# An antibody Fv against a helical face of chorismate mutase

The binder covered a helical surface of an alphaproteobacterial chorismate mutase, with glutamates at one end, small and polar side chains in the middle, and histidine and arginine at the other end.

Target sequence: MTADTQSLLAPYRDQLNEIDETLVTLVAERLTICAQVAHTKRRHGIAMMQPDRVEEVKSRCAKLGADQGLDPEFVRALYGLIIGEACALEDRIIER

Starting Fv, heavy chain (HC) and light chain (LC): VH: EVQLLESGGGLVRPGGSLRLSCAASEFTISEYIMVWVRQAPGKGLEWVSAILQNTRVTYYADSVKSRFTISRDNSKNTLYLQMNSLRAEDTAVYYCARALNEYLFQFALWGRGTLVTVSS VL: QSVLTQPPSVSAAPGQKVAVSCSGSSSDFEGLDISWYQQLPGTAPKLLIYDDDERLSGIPDRFSGSKSGTSATLGITGLQTGDEADYYCGTYDGSKRRVVFGGGTRLTVL

A model of the two together, with the target as the first chain:
């Protein structure tokens, strides 16, 4: 790759970097909310694993993505990763 | 000792700007939810803004949205409140506070406050 | 803002017991986690109770919290003149991403 390639692509890369910052920040906010949910579950003796709710979230988000031209399987896989990280966080909070 | 110290308060005219600082000692400020809470003379506590732990996520009271900006400088271990377009009703003692738990909105550590007076 | 309602004042004699109430709308109050803060004259607020009924370490056990239905209560027994202060309930309303305080209750020990 040359310096000319960098100059031509820099404006698009700058826009993508800004979008990526927003995307990662929203995931971080979601995780904070999941931590708060885990605290509530622990206080009230509610089971941590909610398999029906996990499936509901994946399906709802896949439909939201499809309405915007995204592949529903891609969105479903994305939320699989996000929910997996949330579950790991919730497990750490319960063990506190 | 674990503490918070606000600074930057003062007298400002309506429409002016002011930046408050809150320096944290003996804990890492980015690891906790941090808030600004204000109290007008003779009045109760009013939450102003929050920044979530380890994130850039910020929340604002409706009365200050678009005028105030909460931020954090992790290298200086300091929380900020940038206040623009100040109004008489923004006159208050401004406290910074830290969450008891990193991710919950229960505030165990408070600064002593800094007075902001907005008057012509 | 108008989510949490407190009486403006309460009073009782030294050695007596007092309760400070905090009430909200019936639709969401039971799911909120209520905290209680004491503010002595000229000082910053001090957390007493969190998670409705958990006493912060170092707070005397004559301070207690409870919550039932649409109301939360801070109980103070063995009142001392040093307990004269303003008392605030507080909560986080996650659906609106806001922290809310009650209007405060002034306790007078007479």
């Amino acid at each position: 790759m040359t310096a000319d390639t960098q100059s031509l692509l820099a404006p698009y890369r700058d826009q993508l970097n800004e979008i990526d910052e927003t995307l990662v920040t929203l995931v971080a906010e979601r995780l904070t909310i999941c931590a708060q949910v885990a605290h509530t579950k622990r206080r009230h003796g509610i089971a941590m694993m909610q398999p029906d709710r996990v499936e509901e979230v994946k399906s709802r988000c896949a439909k939201l993505g499809a309405d915007q031209g995204l592949d529903p399987e891609f969105v479903r896989a994305l939320y699989g990763l996000i929910i997996g990280e949330a579950c790991a966080l919730e497990d750490r909070i319960i063990e506190r | 000792e674990v503490q918070l110290l606000e600074s930057g308060g003062g007298l400002v005219r309506p429409g002016g700007s002011l930046r408050l600082s809150c320096a944290a000692s003996e804990f890492t400020i980015s690891e906790y939810i941090m808030v600004w809470v204000r109290q007008a003379p003779g009045k109760g506590l009013e939450w102003v803004s929050a920044i979530l732990q380890n994130t850039r996520v910020t929340y604002y009271a409706d009365s200050v949205k678009s005028r105030f900006t909460i931020s954090r400088d992790n290298s200086k271990n300091t929380l900020y409140l940038q206040m623009n377009s100040l109004r008489a009703e923004d006159t208050a003692v401004y406290y910074c506070a830290r969450a008891l738990n990193e991710y919950l909105f229960q505030f165990a550590l408070w600064g002593r406050g800094t007075l902001v007076t907005v008057s012509s | 803002q108008s989510v949490l309602t407190q009486p403006p004042s309460v009073s009782a004699a030294p050695g007596q017991k007092v309760a400070v109430s905090c009430s909200g709308s019936s639709s969401d109050f039971e799911g909120l986690d209520i905290s209680w803060y004491q503010q002595l004259p000229g000082t910053a607020p001090k957390l007493l109770i969190y998670d409705d009924d958990e006493r912060l370490s170092g707070i005397p056990d004559r301070f207690s919290g409870s919550k039932s239905g649409t109301s939360a209560t801070l109980g103070i027994t063995g009142l001392q003149t040093g307990d004269e202060a303003d008392y605030y309930c507080g909560t986080y309303d996650g659906s609106k991403r806001r922290v809310v305080f009650g209007g405060g209750t002034r306790l007078t020990v007479l």

Numbering ran sequentially along each chain, not by an antibody scheme, and residues without HC or LC belong to the target. Every structure and effect was computed rather than measured, from the interface of a predicted complex. Each variant was compared with the baseline, the best design so far, and its substitutions were kept only if it scored above it.

## HC Phe105His, LC Tyr92Lys

Histidine in place of HC Phe105, with lysine in place of LC Tyr92, made the modelled interaction much weaker. Both CDR3 aromatics had only grazed Gln36, yet no reliable pose remained. Their rings may have supported the loops.

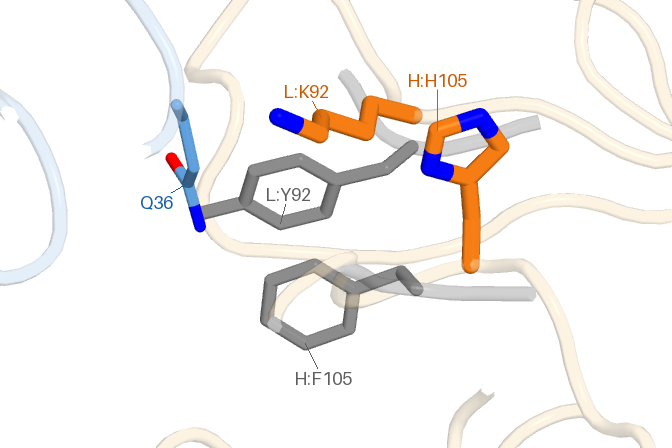
LC Tyr92Lys and HC Phe105His near Gln36, overlaid on the baseline pose, with old side chains gray, new ones orange and target residues blue. Here and below, any dashes link polar atoms that lie close in one sampled model; the text counts only contacts that most of the models share.

## HC Glu102Pro, LC Glu30Ala, Leu32Gln, Tyr92Trp

This variant put proline in place of HC Glu102, alanine in place of LC Glu30, glutamine in place of LC Leu32 and tryptophan in place of LC Tyr92. It scored above the baseline and replaced it. The HC Glu102 salt bridge to Arg96 disappeared, the tryptophan brushed Gln36 as tyrosine had, and both CDR-L1 positions remained without steady contact. The contacts did not explain the gain.

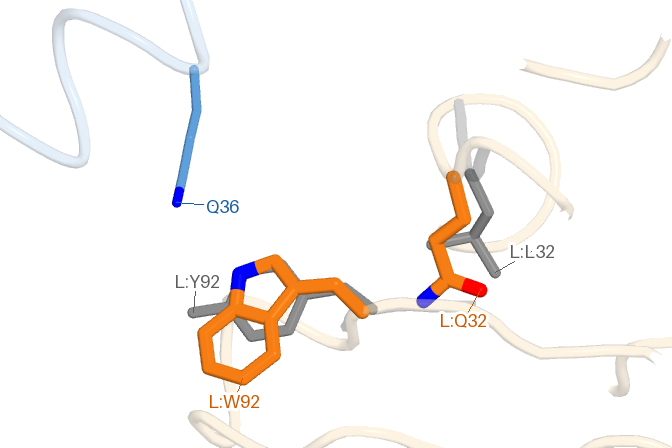
LC Tyr92Trp and Leu32Gln, shown with Gln36.

## HC Leu52Tyr, Leu104Phe, LC Asp52Gly

Tyrosine in place of HC Leu52, phenylalanine in place of HC Leu104 and glycine in place of LC Asp52 were expected to reduce affinity sharply. The complex could not be placed confidently. HC Leu52 had rested against Thr32 and HC Leu104 against Gln36 and His39, where rings might crowd. Glycine could not reproduce the aspartate's salt bridge to Arg43.

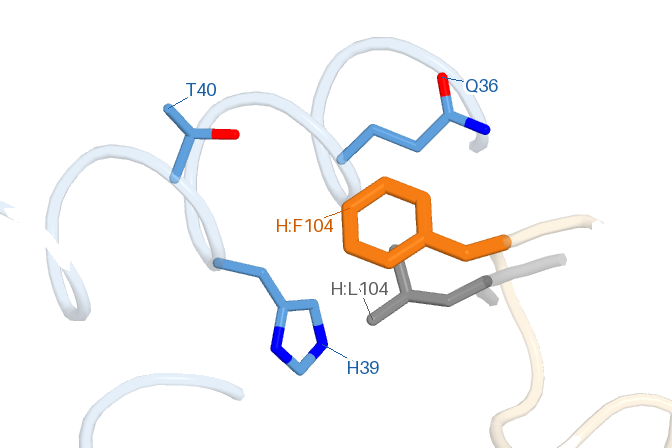
HC Leu104Phe with Gln36, His39 and Thr40.

## HC Leu52His, LC Asp52Glu

With histidine in place of HC Leu52 and glutamate in place of LC Asp52, the variant scored far below the baseline. Its pose was uncertain. Glutamate preserved the charge that had paired with Arg43 but lengthened the side chain, while histidine put a polar ring where leucine had packed against Thr32.

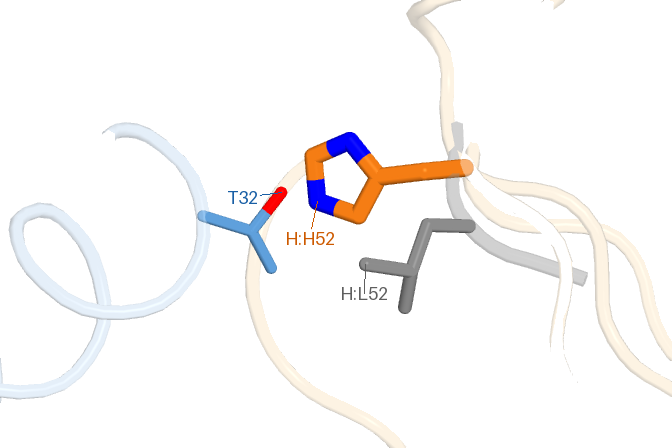
HC Leu52His beside Thr32.

## HC Val57Glu, Leu104Ala

The modelled interaction became much weaker with glutamate in place of HC Val57 and alanine in place of HC Leu104. No dependable pose emerged. The valine had lain against Glu29, which would probably repel another acid, and alanine offered less surface to Gln36 and His39.

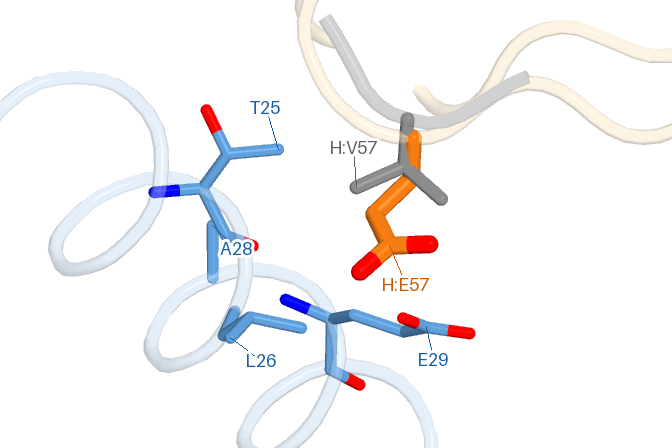
HC Val57Glu overlaid on the baseline pose, with Thr25, Leu26, Ala28 and Glu29.

## HC Tyr59Phe, LC Asp51Ser, Asp52Ser

Phenylalanine in place of HC Tyr59 and serines in place of LC Asp51 and Asp52 scored far below the baseline, without a settled pose. Phenylalanine lacked the hydroxyl for tyrosine's hydrogen bond to Glu29. LC Asp51 had hydrogen-bonded to His39 and, through a backbone contact, to Arg43. The serines removed two negative charges beside that arginine.

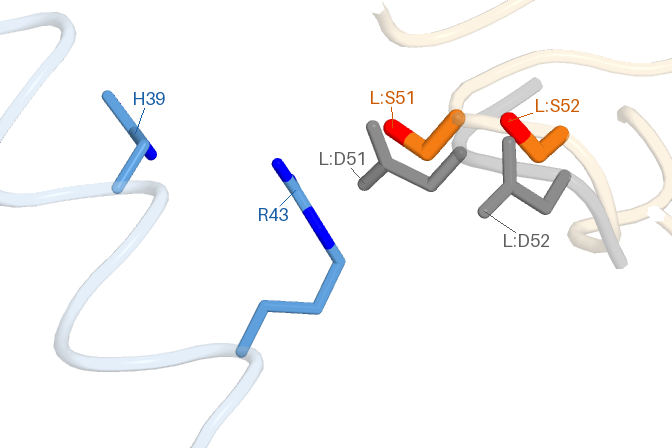
LC Asp51Ser and Asp52Ser with His39 and Arg43.

## HC Pro102Leu, LC Asp33Arg, Asp51Ala

Leucine in place of HC Pro102, arginine in place of LC Asp33 and alanine in place of LC Asp51 were expected to reduce affinity greatly. The pose became unreliable. The proline had made no lasting contact, but LC Asp33 had formed a salt bridge with Arg43, so reversing its charge plausibly caused repulsion. Alanine also lacked a side-chain partner for His39.

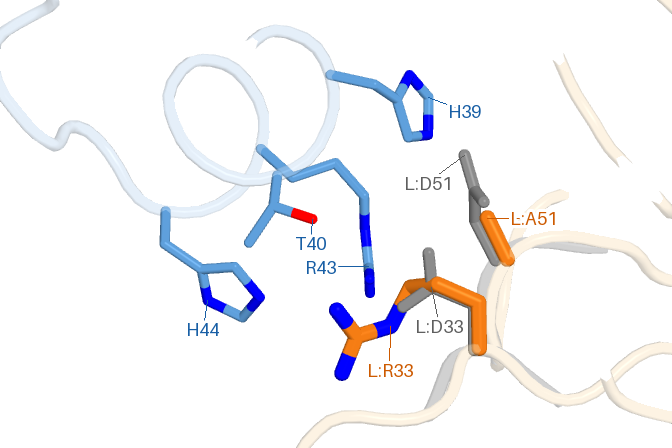
LC Asp51Ala and Asp33Arg overlaid on the baseline pose, with His39, Thr40, Arg43 and His44.

## HC Gln53Val, Asn101Gln, Pro102Asp, LC Arg97Lys

Valine in place of HC Gln53, glutamine in place of HC Asn101, aspartate in place of HC Pro102 and lysine in place of LC Arg97 left the modelled interaction far weaker. No pose was convincing. Among the HC residues, only Gln53 had touched the target, lightly at Thr32. LC Arg97 had paired with Glu29, and lysine, though positive, may not have matched its geometry.

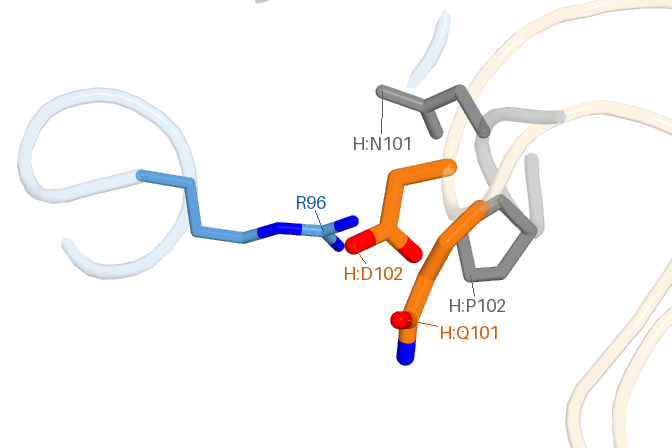
HC Pro102Asp and Asn101Gln overlaid on the baseline pose, with Arg96.

## HC Thr55Gln, Phe105Ile, LC Asp52Val

A variant with glutamine in place of HC Thr55, isoleucine in place of HC Phe105 and valine in place of LC Asp52 fell far below the baseline. Its placement was unresolved. Glutamine may have been too long where threonine met Ala28, isoleucine removed the ring near Gln36, and valine could not form a salt bridge with Arg43.

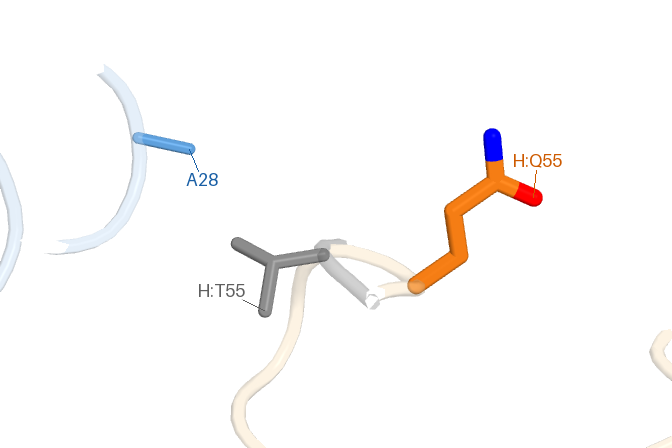
HC Thr55Gln overlaid on the baseline pose, with Ala28.

## HC Val57Ser, Tyr59Ser, LC Asp51Asn

Serines in place of HC Val57 and Tyr59, plus asparagine in place of LC Asp51, were expected to reduce affinity steeply. No trustworthy pose was found. The serines shrank two side chains that had packed against Glu29, while asparagine kept aspartate's shape near His39 and Arg43 without its charge.

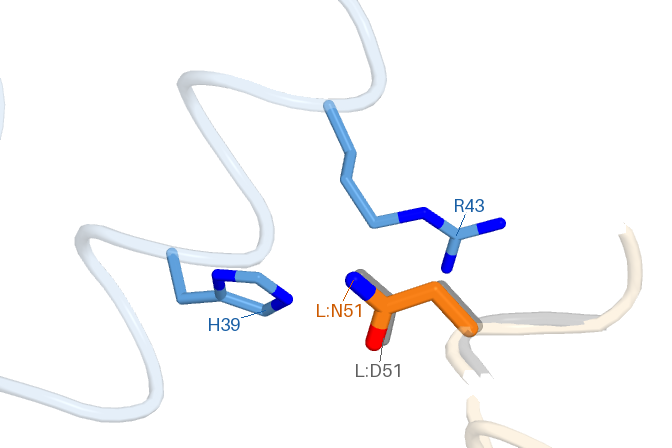
LC Asp51Asn overlaid on the baseline pose, with His39 and Arg43.

## HC Gln53Gly, Leu100Pro

Glycine in place of HC Gln53 and proline in place of HC Leu100 made the modelled interaction stronger, and this became the baseline. Neither new residue contacted the target steadily. The light touch on Thr32 went, as did HC Leu104's packing against Gln36. With no new contact to account for the gain, altered loop shape was one possibility.

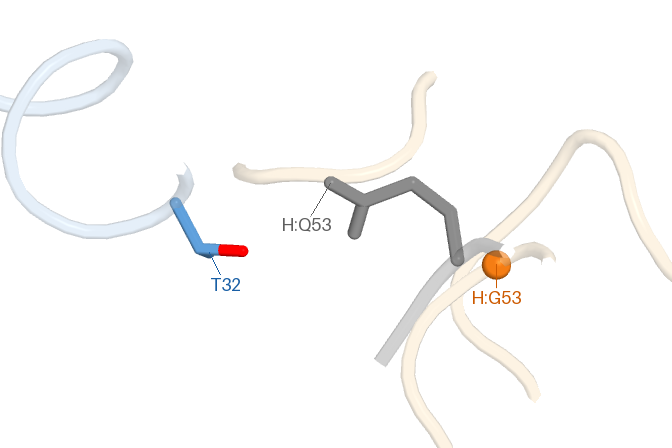
HC Gln53Gly near Thr32.

## HC Tyr59Asp, Phe105Pro

Aspartate in place of HC Tyr59, together with proline in place of HC Phe105, scored far below the baseline. The pose was poorly defined. An acid replaced Glu29's hydrogen-bond donor, probably bringing repulsion, and proline may have distorted CDR-H3 near Gln36.

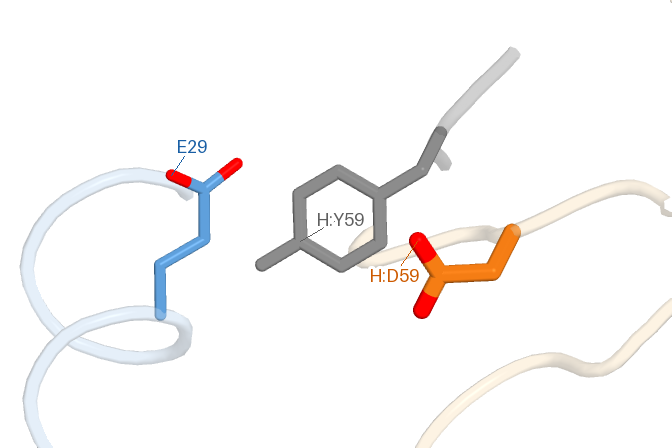
HC Tyr59Asp beside Glu29.

## HC Arg56Tyr, Tyr59Ala, Leu104Phe

The modelled interaction weakened greatly with tyrosine in place of HC Arg56, alanine in place of HC Tyr59 and phenylalanine in place of HC Leu104. No firm pose survived. The substitutions removed the charge paired with Glu21, stripped Glu29 of its tyrosine partner and added bulk beside His39.

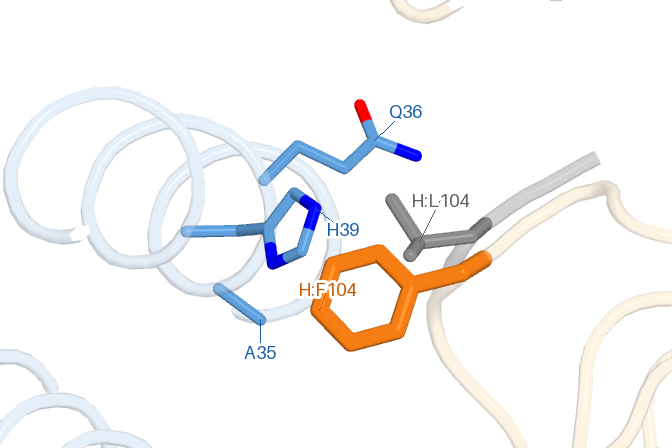
HC Leu104Phe with Ala35, Gln36 and His39.

## HC Leu104Phe, LC Asp52Glu

Phenylalanine in place of HC Leu104 and glutamate in place of LC Asp52 were expected to reduce affinity substantially. Here the pose held. The glutamate kept the Arg43 salt bridge, and the phenylalanine reached Gln36 as well as His39, but HC Tyr103 lost its packing against Gln36. The larger ring may have displaced its neighbour, although neither substitution was tested alone.

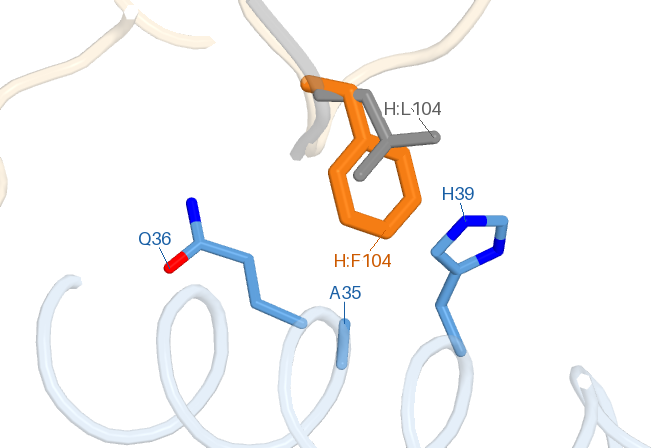
HC Leu104Phe alongside Ala35, Gln36 and His39.

## HC Arg56Leu, Ala99Gly, LC Leu56Pro

Leucine in place of HC Arg56, glycine in place of HC Ala99 and proline in place of LC Leu56 were expected to enhance affinity, and were kept. The new leucine still packed against Glu21 without arginine's salt bridge, suggesting that this charge pair was dispensable. The other two positions made no steady contact before or after, leaving the source of the gain unclear.

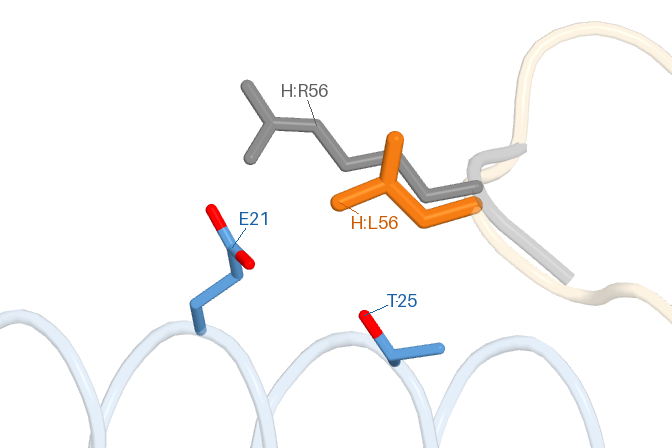
HC Arg56Leu with Glu21 and Thr25.

## What the predictions favored

That last variant was the best design. It scored far above the start, with a moderately confident predicted interface.

Final sequences: VH: EVQLLESGGGLVRPGGSLRLSCAASEFTISEYIMVWVRQAPGKGLEWVSAILGNTLVTYYADSVKSRFTISRDNSKNTLYLQMNSLRAEDTAVYYCARGPNPYLFQFALWGRGTLVTVSS VL: QSVLTQPPSVSAAPGQKVAVSCSGSSSDFAGQDISWYQQLPGTAPKLLIYDDDERPSGIPDRFSGSKSGTSATLGITGLQTGDEADYYCGTWDGSKRRVVFGGGTRLTVL

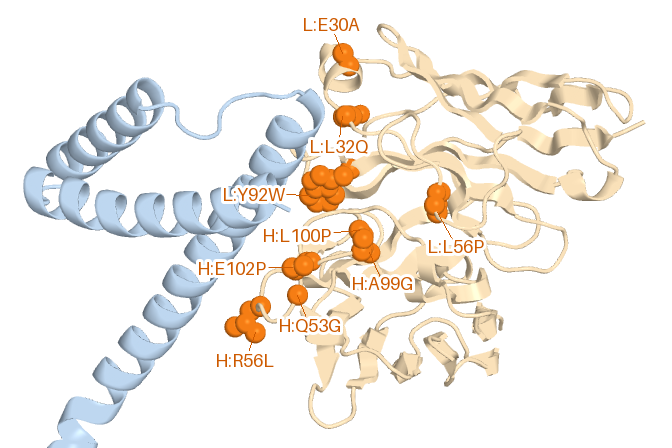
The final complex, with the target pale blue, the binder pale orange and side chains that differ from the start as orange spheres.

The predictions favored acids around Arg43: LC Asp33 and Asp52 formed salt bridges, while LC Asp51 also hydrogen-bonded to His39. Glu29 was served by a hydrogen-bonding ring at HC Tyr59 and a positive charge at LC Arg97. Modestly sized, uncharged side chains at HC Leu52, Thr55, Leu56 and Val57 covered Thr32, Ala28, Glu21 and Glu29. HC Tyr103 lay across Ala35, Gln36 and Ile93, with a backbone hydrogen bond to Gln36, and HC Leu104 met His39.

Gains came with substitutions at the edge of the interface or outside it, often to glycine or proline, and salt bridges to Glu21 and Arg96 were not needed. Because substitutions always came in groups, the cautions are inferences. The predictions argued against removing or reversing negative charge near Arg43, placing acids beside Glu29, putting rings at HC 52 or 104, and replacing HC Tyr59 or Phe105.